The target is a 3'-5' exonuclease from Bacteroidales.

Target sequence: MRILIFDTETGGTNPYANDILQLSFQIVDGNTFQTIREVNYYFPWPENKYRVQWGAVQVNGLTEEFLATQVLSDRYEALNDFIDELIECDLCVAHNGDFDKNFINATARREGIYPFEWPKMIDTMKTTVNLCQLSSRGCGRGNKWPKLIELAECLRINTDDINLHDSSADVELTKRCFLYLLERKFYRL

Starting minibinder: NEVDFEKSEEADQEDIEEANKAQEIIADGDVSGEEAERLSARKQEIYARIEERQDRRERVKRALQ

All structures and binding effects here are computed predictions, which only experiments could confirm.

What happens when the binder's Gln23 goes to Met and Glu51 to Lys?

Prediction: This candidate ranks far lower than the starting design, and no reliable bound arrangement emerges. In the starting design, Gln23 in the first helix rests against target Thr13, while Glu51 in the second helix hydrogen-bonds to target Tyr16 and lies against target Arg109. Lysine would bring a positive charge beside that arginine, a plausible source of trouble, though the two mutations cannot be judged separately.

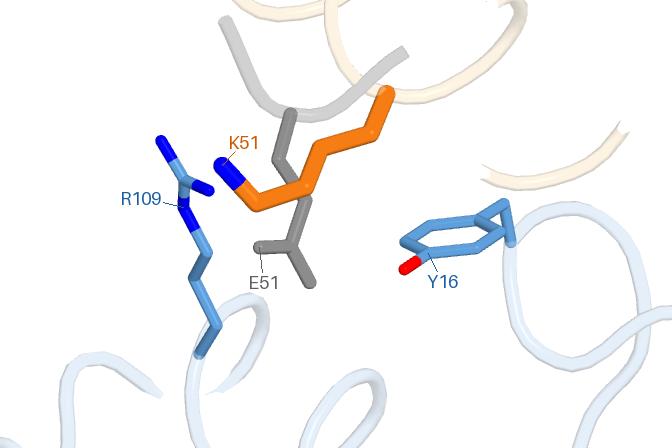
Glu51 to Lys beside target Tyr16 and Arg109, with the old side chain in gray, the new one in orange and target residues in blue. These views use one predicted model apiece and draw its polar contacts as dashes; the description keeps to bonds found in a majority of the models.

How does the binder respond to Glu2 to Gly together with Ser40 to Gln?

Prediction: The ranking is about the same, so the starting design stays. Position 2 has no lasting contact with the target in either form. In the second helix, Ser40 grazes target Trp145, and the longer glutamine also reaches target Asp98, Asn102 and Lys126, but only faintly. Meanwhile, binder Asp30 loses its salt bridge to target Arg137 and its backbone hydrogen bond to target Gly138.

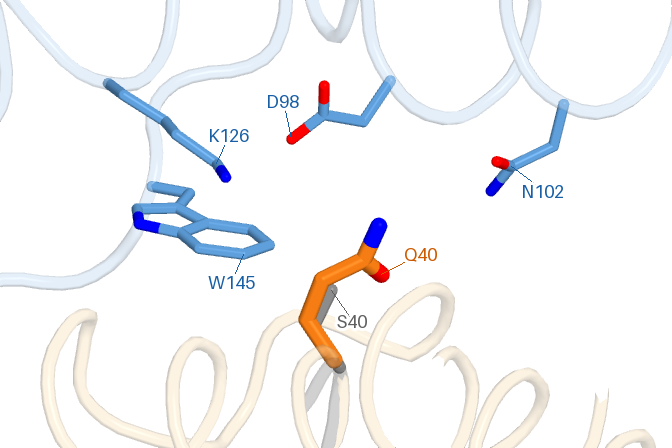
Ser40 to Gln, with target Asp98, Asn102, Lys126 and Trp145.

What does Ser40 to Gln do on its own?

Prediction: The modelled interface is essentially unchanged in quality, and the mutation is not kept. Glutamine brushes the same target residues, while binder Ile16 loses its packing against target Tyr16. Coming within reach of more of the target seems to offer little without a snug fit or a steady hydrogen bond.

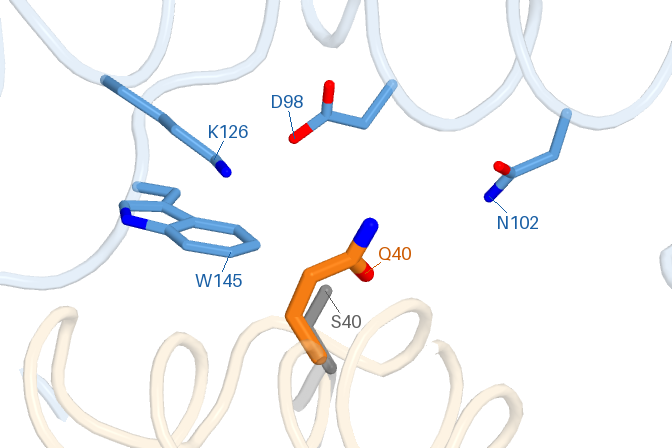
Ser40 to Gln alone, near target Asp98, Asn102, Lys126 and Trp145.

What about Gly33 to Phe and Tyr47 to Met, both in the binder's second helix?

Prediction: The candidate is predicted to bind far more weakly, and its placement on the target is uncertain. Gly33 originally makes a backbone hydrogen bond with target Asn143, and Tyr47 nestles against target Pro15, Tyr16 and Asn102. A flexible methionine may be a poor substitute for that broad, flat ring, but this pair does not isolate its effect.

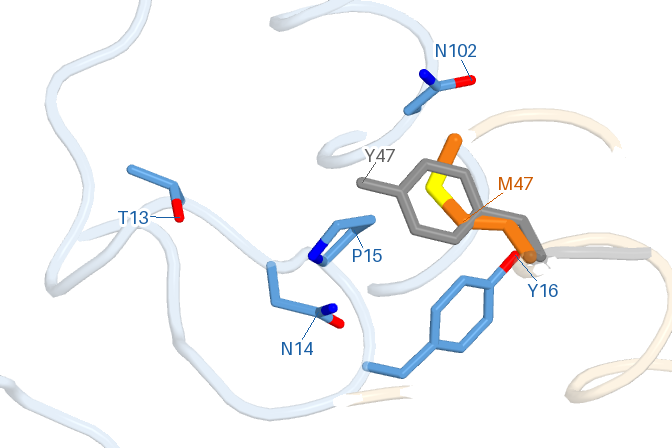
Tyr47 to Met, laid onto the earlier design's pose, with target Thr13, Asn14, Pro15, Tyr16 and Asn102.

Does the single mutation Lys43 to Met make a difference?

Prediction: The modelled interface deteriorates sharply, leaving no dependable binding position. Binder Lys43 sits in the second helix without any steady target contact, so the contacts do not explain this result.

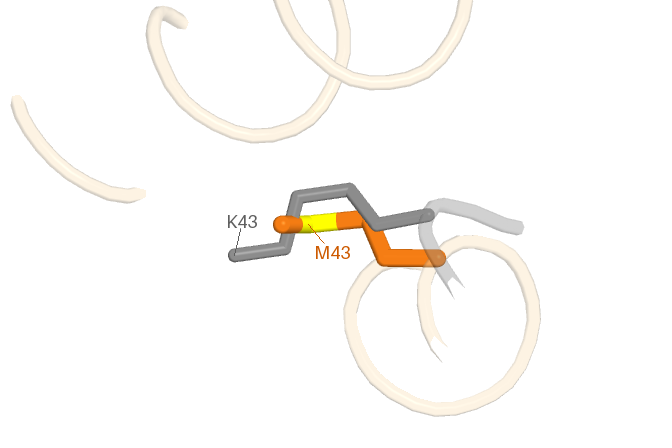
Lys43 to Met, with no target residue close enough to be drawn.

How do Ala27 to Gln and Val31 to Ile fare together?

Prediction: This candidate ranks higher and becomes the best design so far, carrying both mutations forward. Ala27, in the binder's first helix, has no steady partner, whereas glutamine lightly touches target Thr13, Phe99 and Lys147. In the binder's loop, Val31 skims target Ser136, Cys139 and Lys144, and isoleucine skims only Lys144. Farther away, binder Gln54 gains a hydrogen bond to target Arg109. The benefit may come from a small adjustment of the whole fit, and neither mutation can claim it alone.

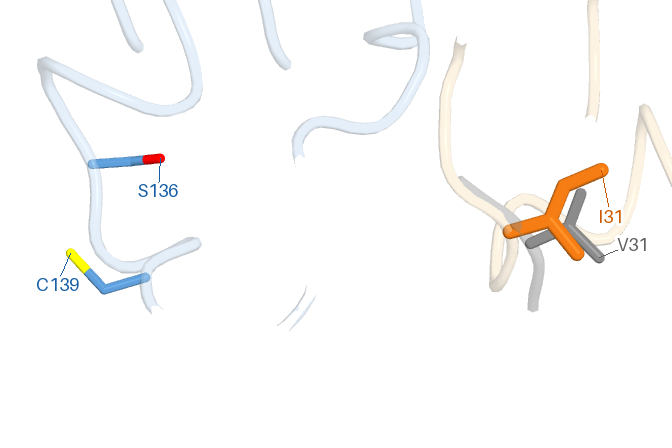
Val31 to Ile, with target Ser136 and Cys139.

What follows from changing the binder's Gly33 to Trp?

Prediction: The modelled interface improves, and Trp33 joins the best design so far. The backbone hydrogen bond to target Asn143 survives, and the new side chain settles against target Val129, Gly142, Asn143 and Trp145. The large ring probably covers surface that glycine leaves bare. Since an aromatic residue fits here, suspicion for the earlier Gly33 to Phe candidate shifts toward its partner, Tyr47 to Met, although phenylalanine need not behave like tryptophan.

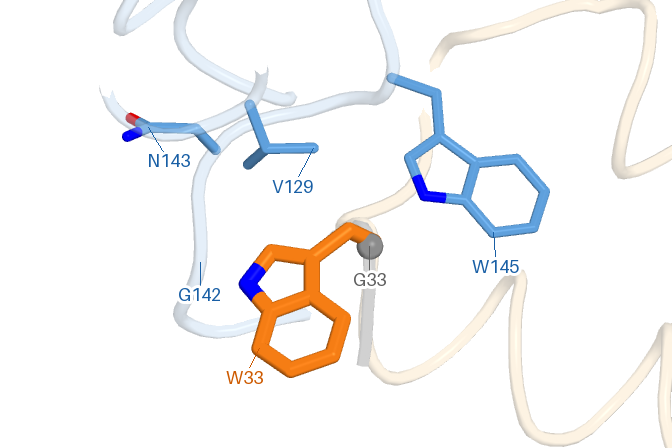
Gly33 to Trp among target Val129, Gly142, Asn143 and Trp145.

Back in the binder's loop, what is the effect of Ile31 to Met?

Prediction: Binding is predicted to be weaker, so Ile31 stays. Both side chains make only glancing contact with target Ser136 and Lys144, which leaves the difference unexplained. One possibility is that a residue branched near the backbone, such as isoleucine or valine, steadies the loop better than methionine.

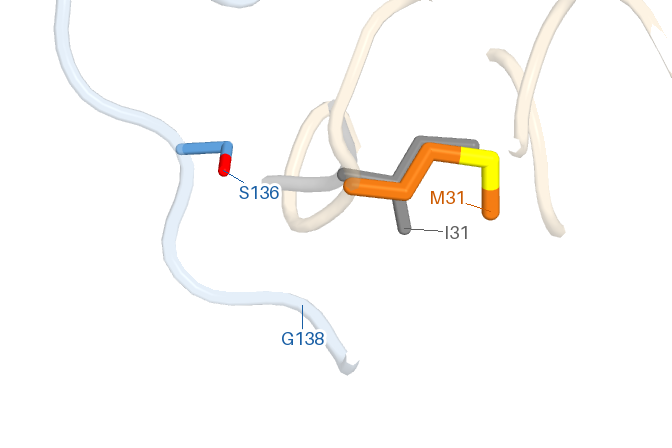
Ile31 to Met, with target Ser136 and Gly138.

Where does a candidate with Ile16 to Val and Ser32 to Asn land?

Prediction: It ranks lower than the best design so far. In the first helix, Ile16 leans on target Asn14 and Ala17, and the shorter valine keeps only Asn14. In the loop, Ser32 lies against target Gly140 and Gly142, while asparagine lies against target Arg141 and Gly142 and hydrogen-bonds to the Arg141 backbone. The new bond may not make up for the lost packing, though either mutation could be responsible.

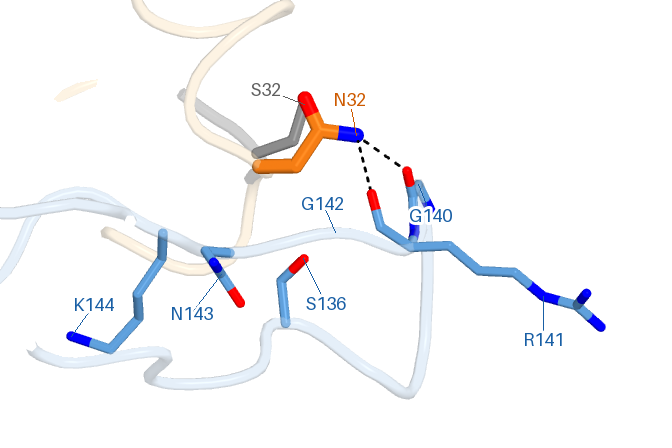
Ser32 to Asn, with target Ser136 and the stretch from Gly140 to Lys144.

What if the binder takes on Asn20 to Tyr and Asp30 to Gly?

Prediction: Much weaker binding is expected. Asn20 hydrogen-bonds to target Thr13 and Asn14, whereas tyrosine merely brushes them and target Gln53. Gly30 retains the backbone bond to target Arg137, but gives up Asp30's packing against that residue and its backbone bond to target Gly138. Binder Ile16 and Ile26 also lose their packing against target Asn14 and Trp145, respectively. A new salt bridge from binder Asp28 to target Arg137 apparently cannot offset such widespread loosening.

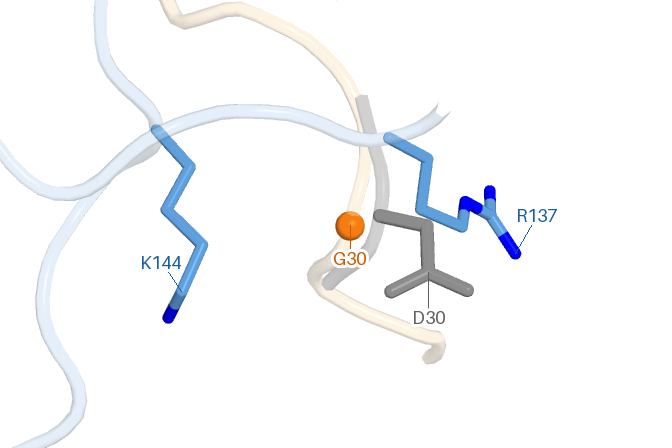
Asp30 to Gly, with target Arg137 and Lys144.

How does the second helix handle Tyr47 to Asn with Asp55 to Gln?

Prediction: The modelled interface deteriorates greatly. Asn47 hydrogen-bonds to target Asn14 and still meets target Tyr16, but lacks tyrosine's packing against target Pro15 and Asn102. Neutral Gln55 only grazes target Arg109, where Asp55 forms a salt bridge. Binder Glu51 trades its packing against that arginine for a salt bridge, while binder Asn20 and Gln44 lose their hydrogen bonds to target Asn14 and Asn102, respectively. Both the missing ring and the missing charge could contribute.

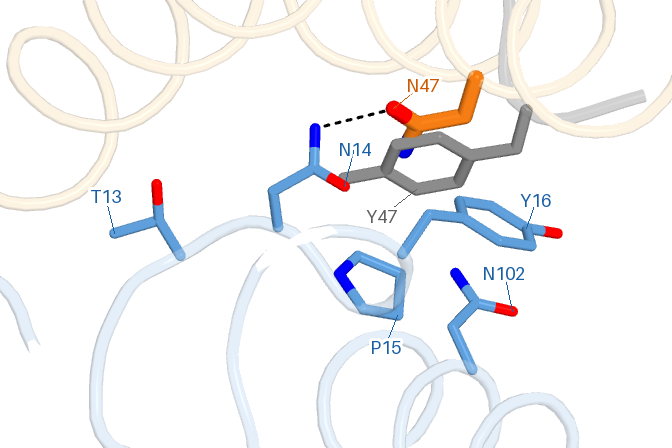
Tyr47 to Asn, with target Thr13, Asn14, Pro15, Tyr16 and Asn102.

What comes of pairing Ala36 to Met with Tyr47 to Met?

Prediction: The pair ranks far lower, with no trustworthy bound structure. In the best design so far, the small Ala36 sits directly against target Trp145, where methionine might be crowded. The candidate also removes the tyrosine ring from target Pro15, Tyr16 and Asn102, so the cost of the position 36 mutation itself is unknown.

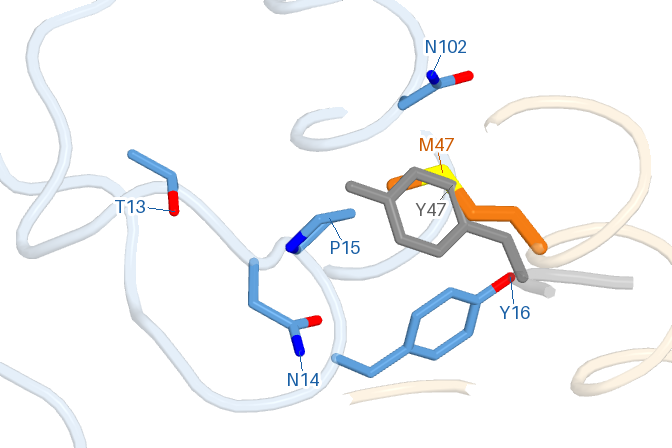
Tyr47 to Met near target Thr13, Asn14, Pro15, Tyr16 and Asn102.

In the binder's first helix, what do Asn20 to Leu and Gln23 to Asn do?

Prediction: This candidate is predicted to bind far more weakly. Leucine still touches target Thr13 and Asn14, but its nonpolar side chain cannot reproduce asparagine's hydrogen bonds. The shorter Asn23 stays against target Thr13 and bonds to its backbone, yet no longer reaches target Phe99. Binder Ile16 also loses its contact with target Ala17. The result suggests that polarity at position 20, reach at position 23, or both matter here.

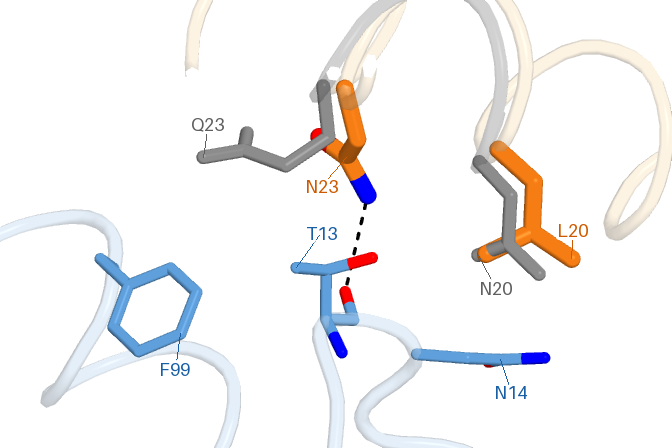
Asn20 to Leu and Gln23 to Asn, with target Thr13, Asn14 and Phe99.

How does Gly29 to Gln combined with Tyr47 to Val compare?

Prediction: It ranks far lower and cannot be placed on the target with confidence. Gly29 sits in the binder's loop, just within reach of target Lys144 and Lys147, and may allow a turn that glutamine resists. Valine is probably too short to span target Pro15, Tyr16 and Asn102 as tyrosine does, and it is less comfortable in a helix. Either mutation could account for the drop.

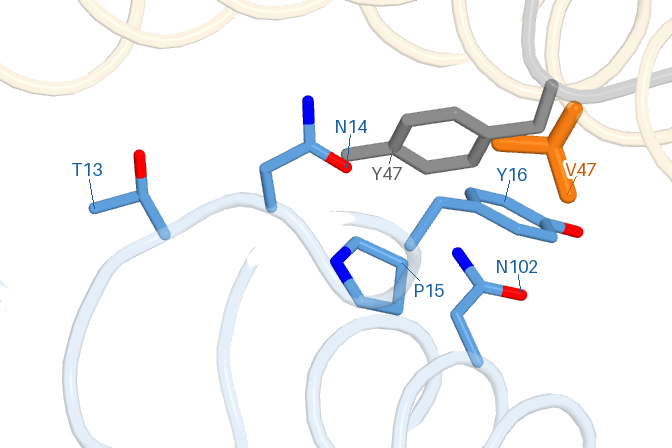
Tyr47 to Val, with target Thr13, Asn14, Pro15, Tyr16 and Asn102.

Does Lys7 to Ala, early in the binder's first helix, change anything?

Prediction: Predicted binding holds about level, and the mutation is not carried forward. Neither residue has a steady contact with the target, consistent with a position outside the interface.

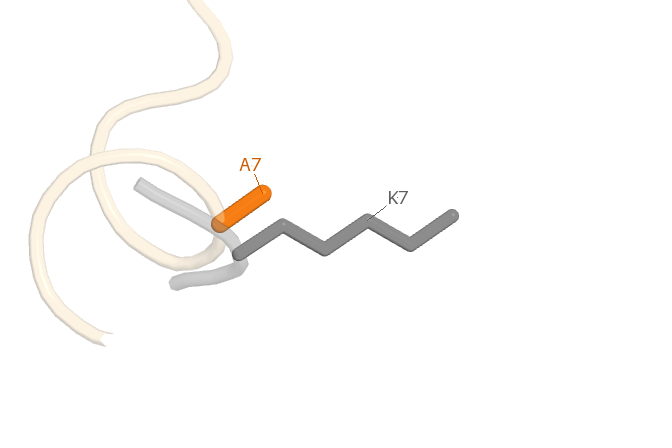
Lys7 to Ala, with no target residue near enough to be shown.

What happens with Ala19 to Ser and Glu34 to Lys?

Prediction: The candidate is predicted to bind more tightly, and both mutations are kept. In the first helix, serine's hydroxyl turns a faint contact with target Asn14 into a hydrogen bond. In the second, Glu34 grazes target Gly142, while lysine has no steady partner. Binder Ser32 shifts its packing from target Gly142 to Arg141, and binder Glu51 gains a salt bridge to target Arg109. The serine bond is an appealing explanation, but its share of the gain is not isolated.

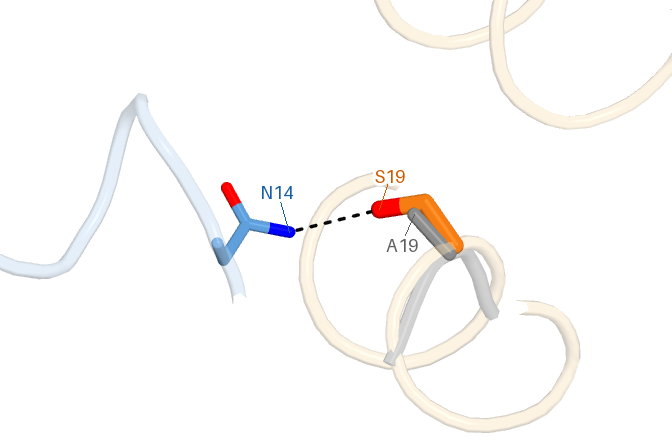
Ala19 to Ser beside target Asn14.

That candidate is the best overall. It carries Ala19 to Ser, Ala27 to Gln, Val31 to Ile, Gly33 to Trp and Glu34 to Lys, ranks far higher than the start, and has a confidently predicted interface.

Final sequence: NEVDFEKSEEADQEDIEESNKAQEIIQDGDISWKEAERLSARKQEIYARIEERQDRRERVKRALQ

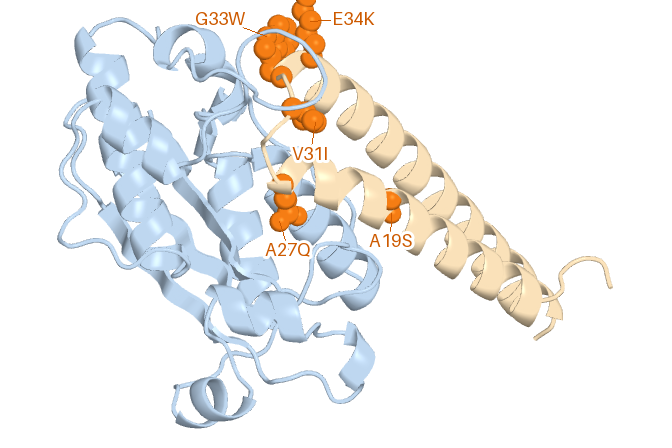
The final complex, with the target in pale blue, the binder in pale orange and the side chains that differ from the start as orange spheres.

So what does this target want from a binder? Along the first helix, the predictions favor small hydrogen-bonding side chains, Ser19 and Asn20, facing target Asn14. They are flanked by a nonpolar Ile16 and by a Gln23 long enough to reach target Thr13 and Phe99. Around target Trp145, they favor packing from binder Ile26, Ala36 and Glu37, along with a large aromatic at position 33, where tryptophan is the only gain traced to a single mutation. In the loop, binder Asp30 and Ser32 pair backbone to backbone with target Arg137 through Cys139, and isoleucine is preferred over methionine between them.

Farther along the second helix, the favored design sets the Tyr47 ring against target Pro15, Tyr16 and Asn102, with a polar Gln44 bonding to that asparagine and the acidic Glu51 and Asp55 facing target Arg109. The predictions argue against replacing Tyr47, putting larger or nonpolar residues at position 20, or removing those negative charges, although each warning rests on paired mutations. They also favor keeping binder Lys43, a reminder that a residue without a steady target contact is not always free to change.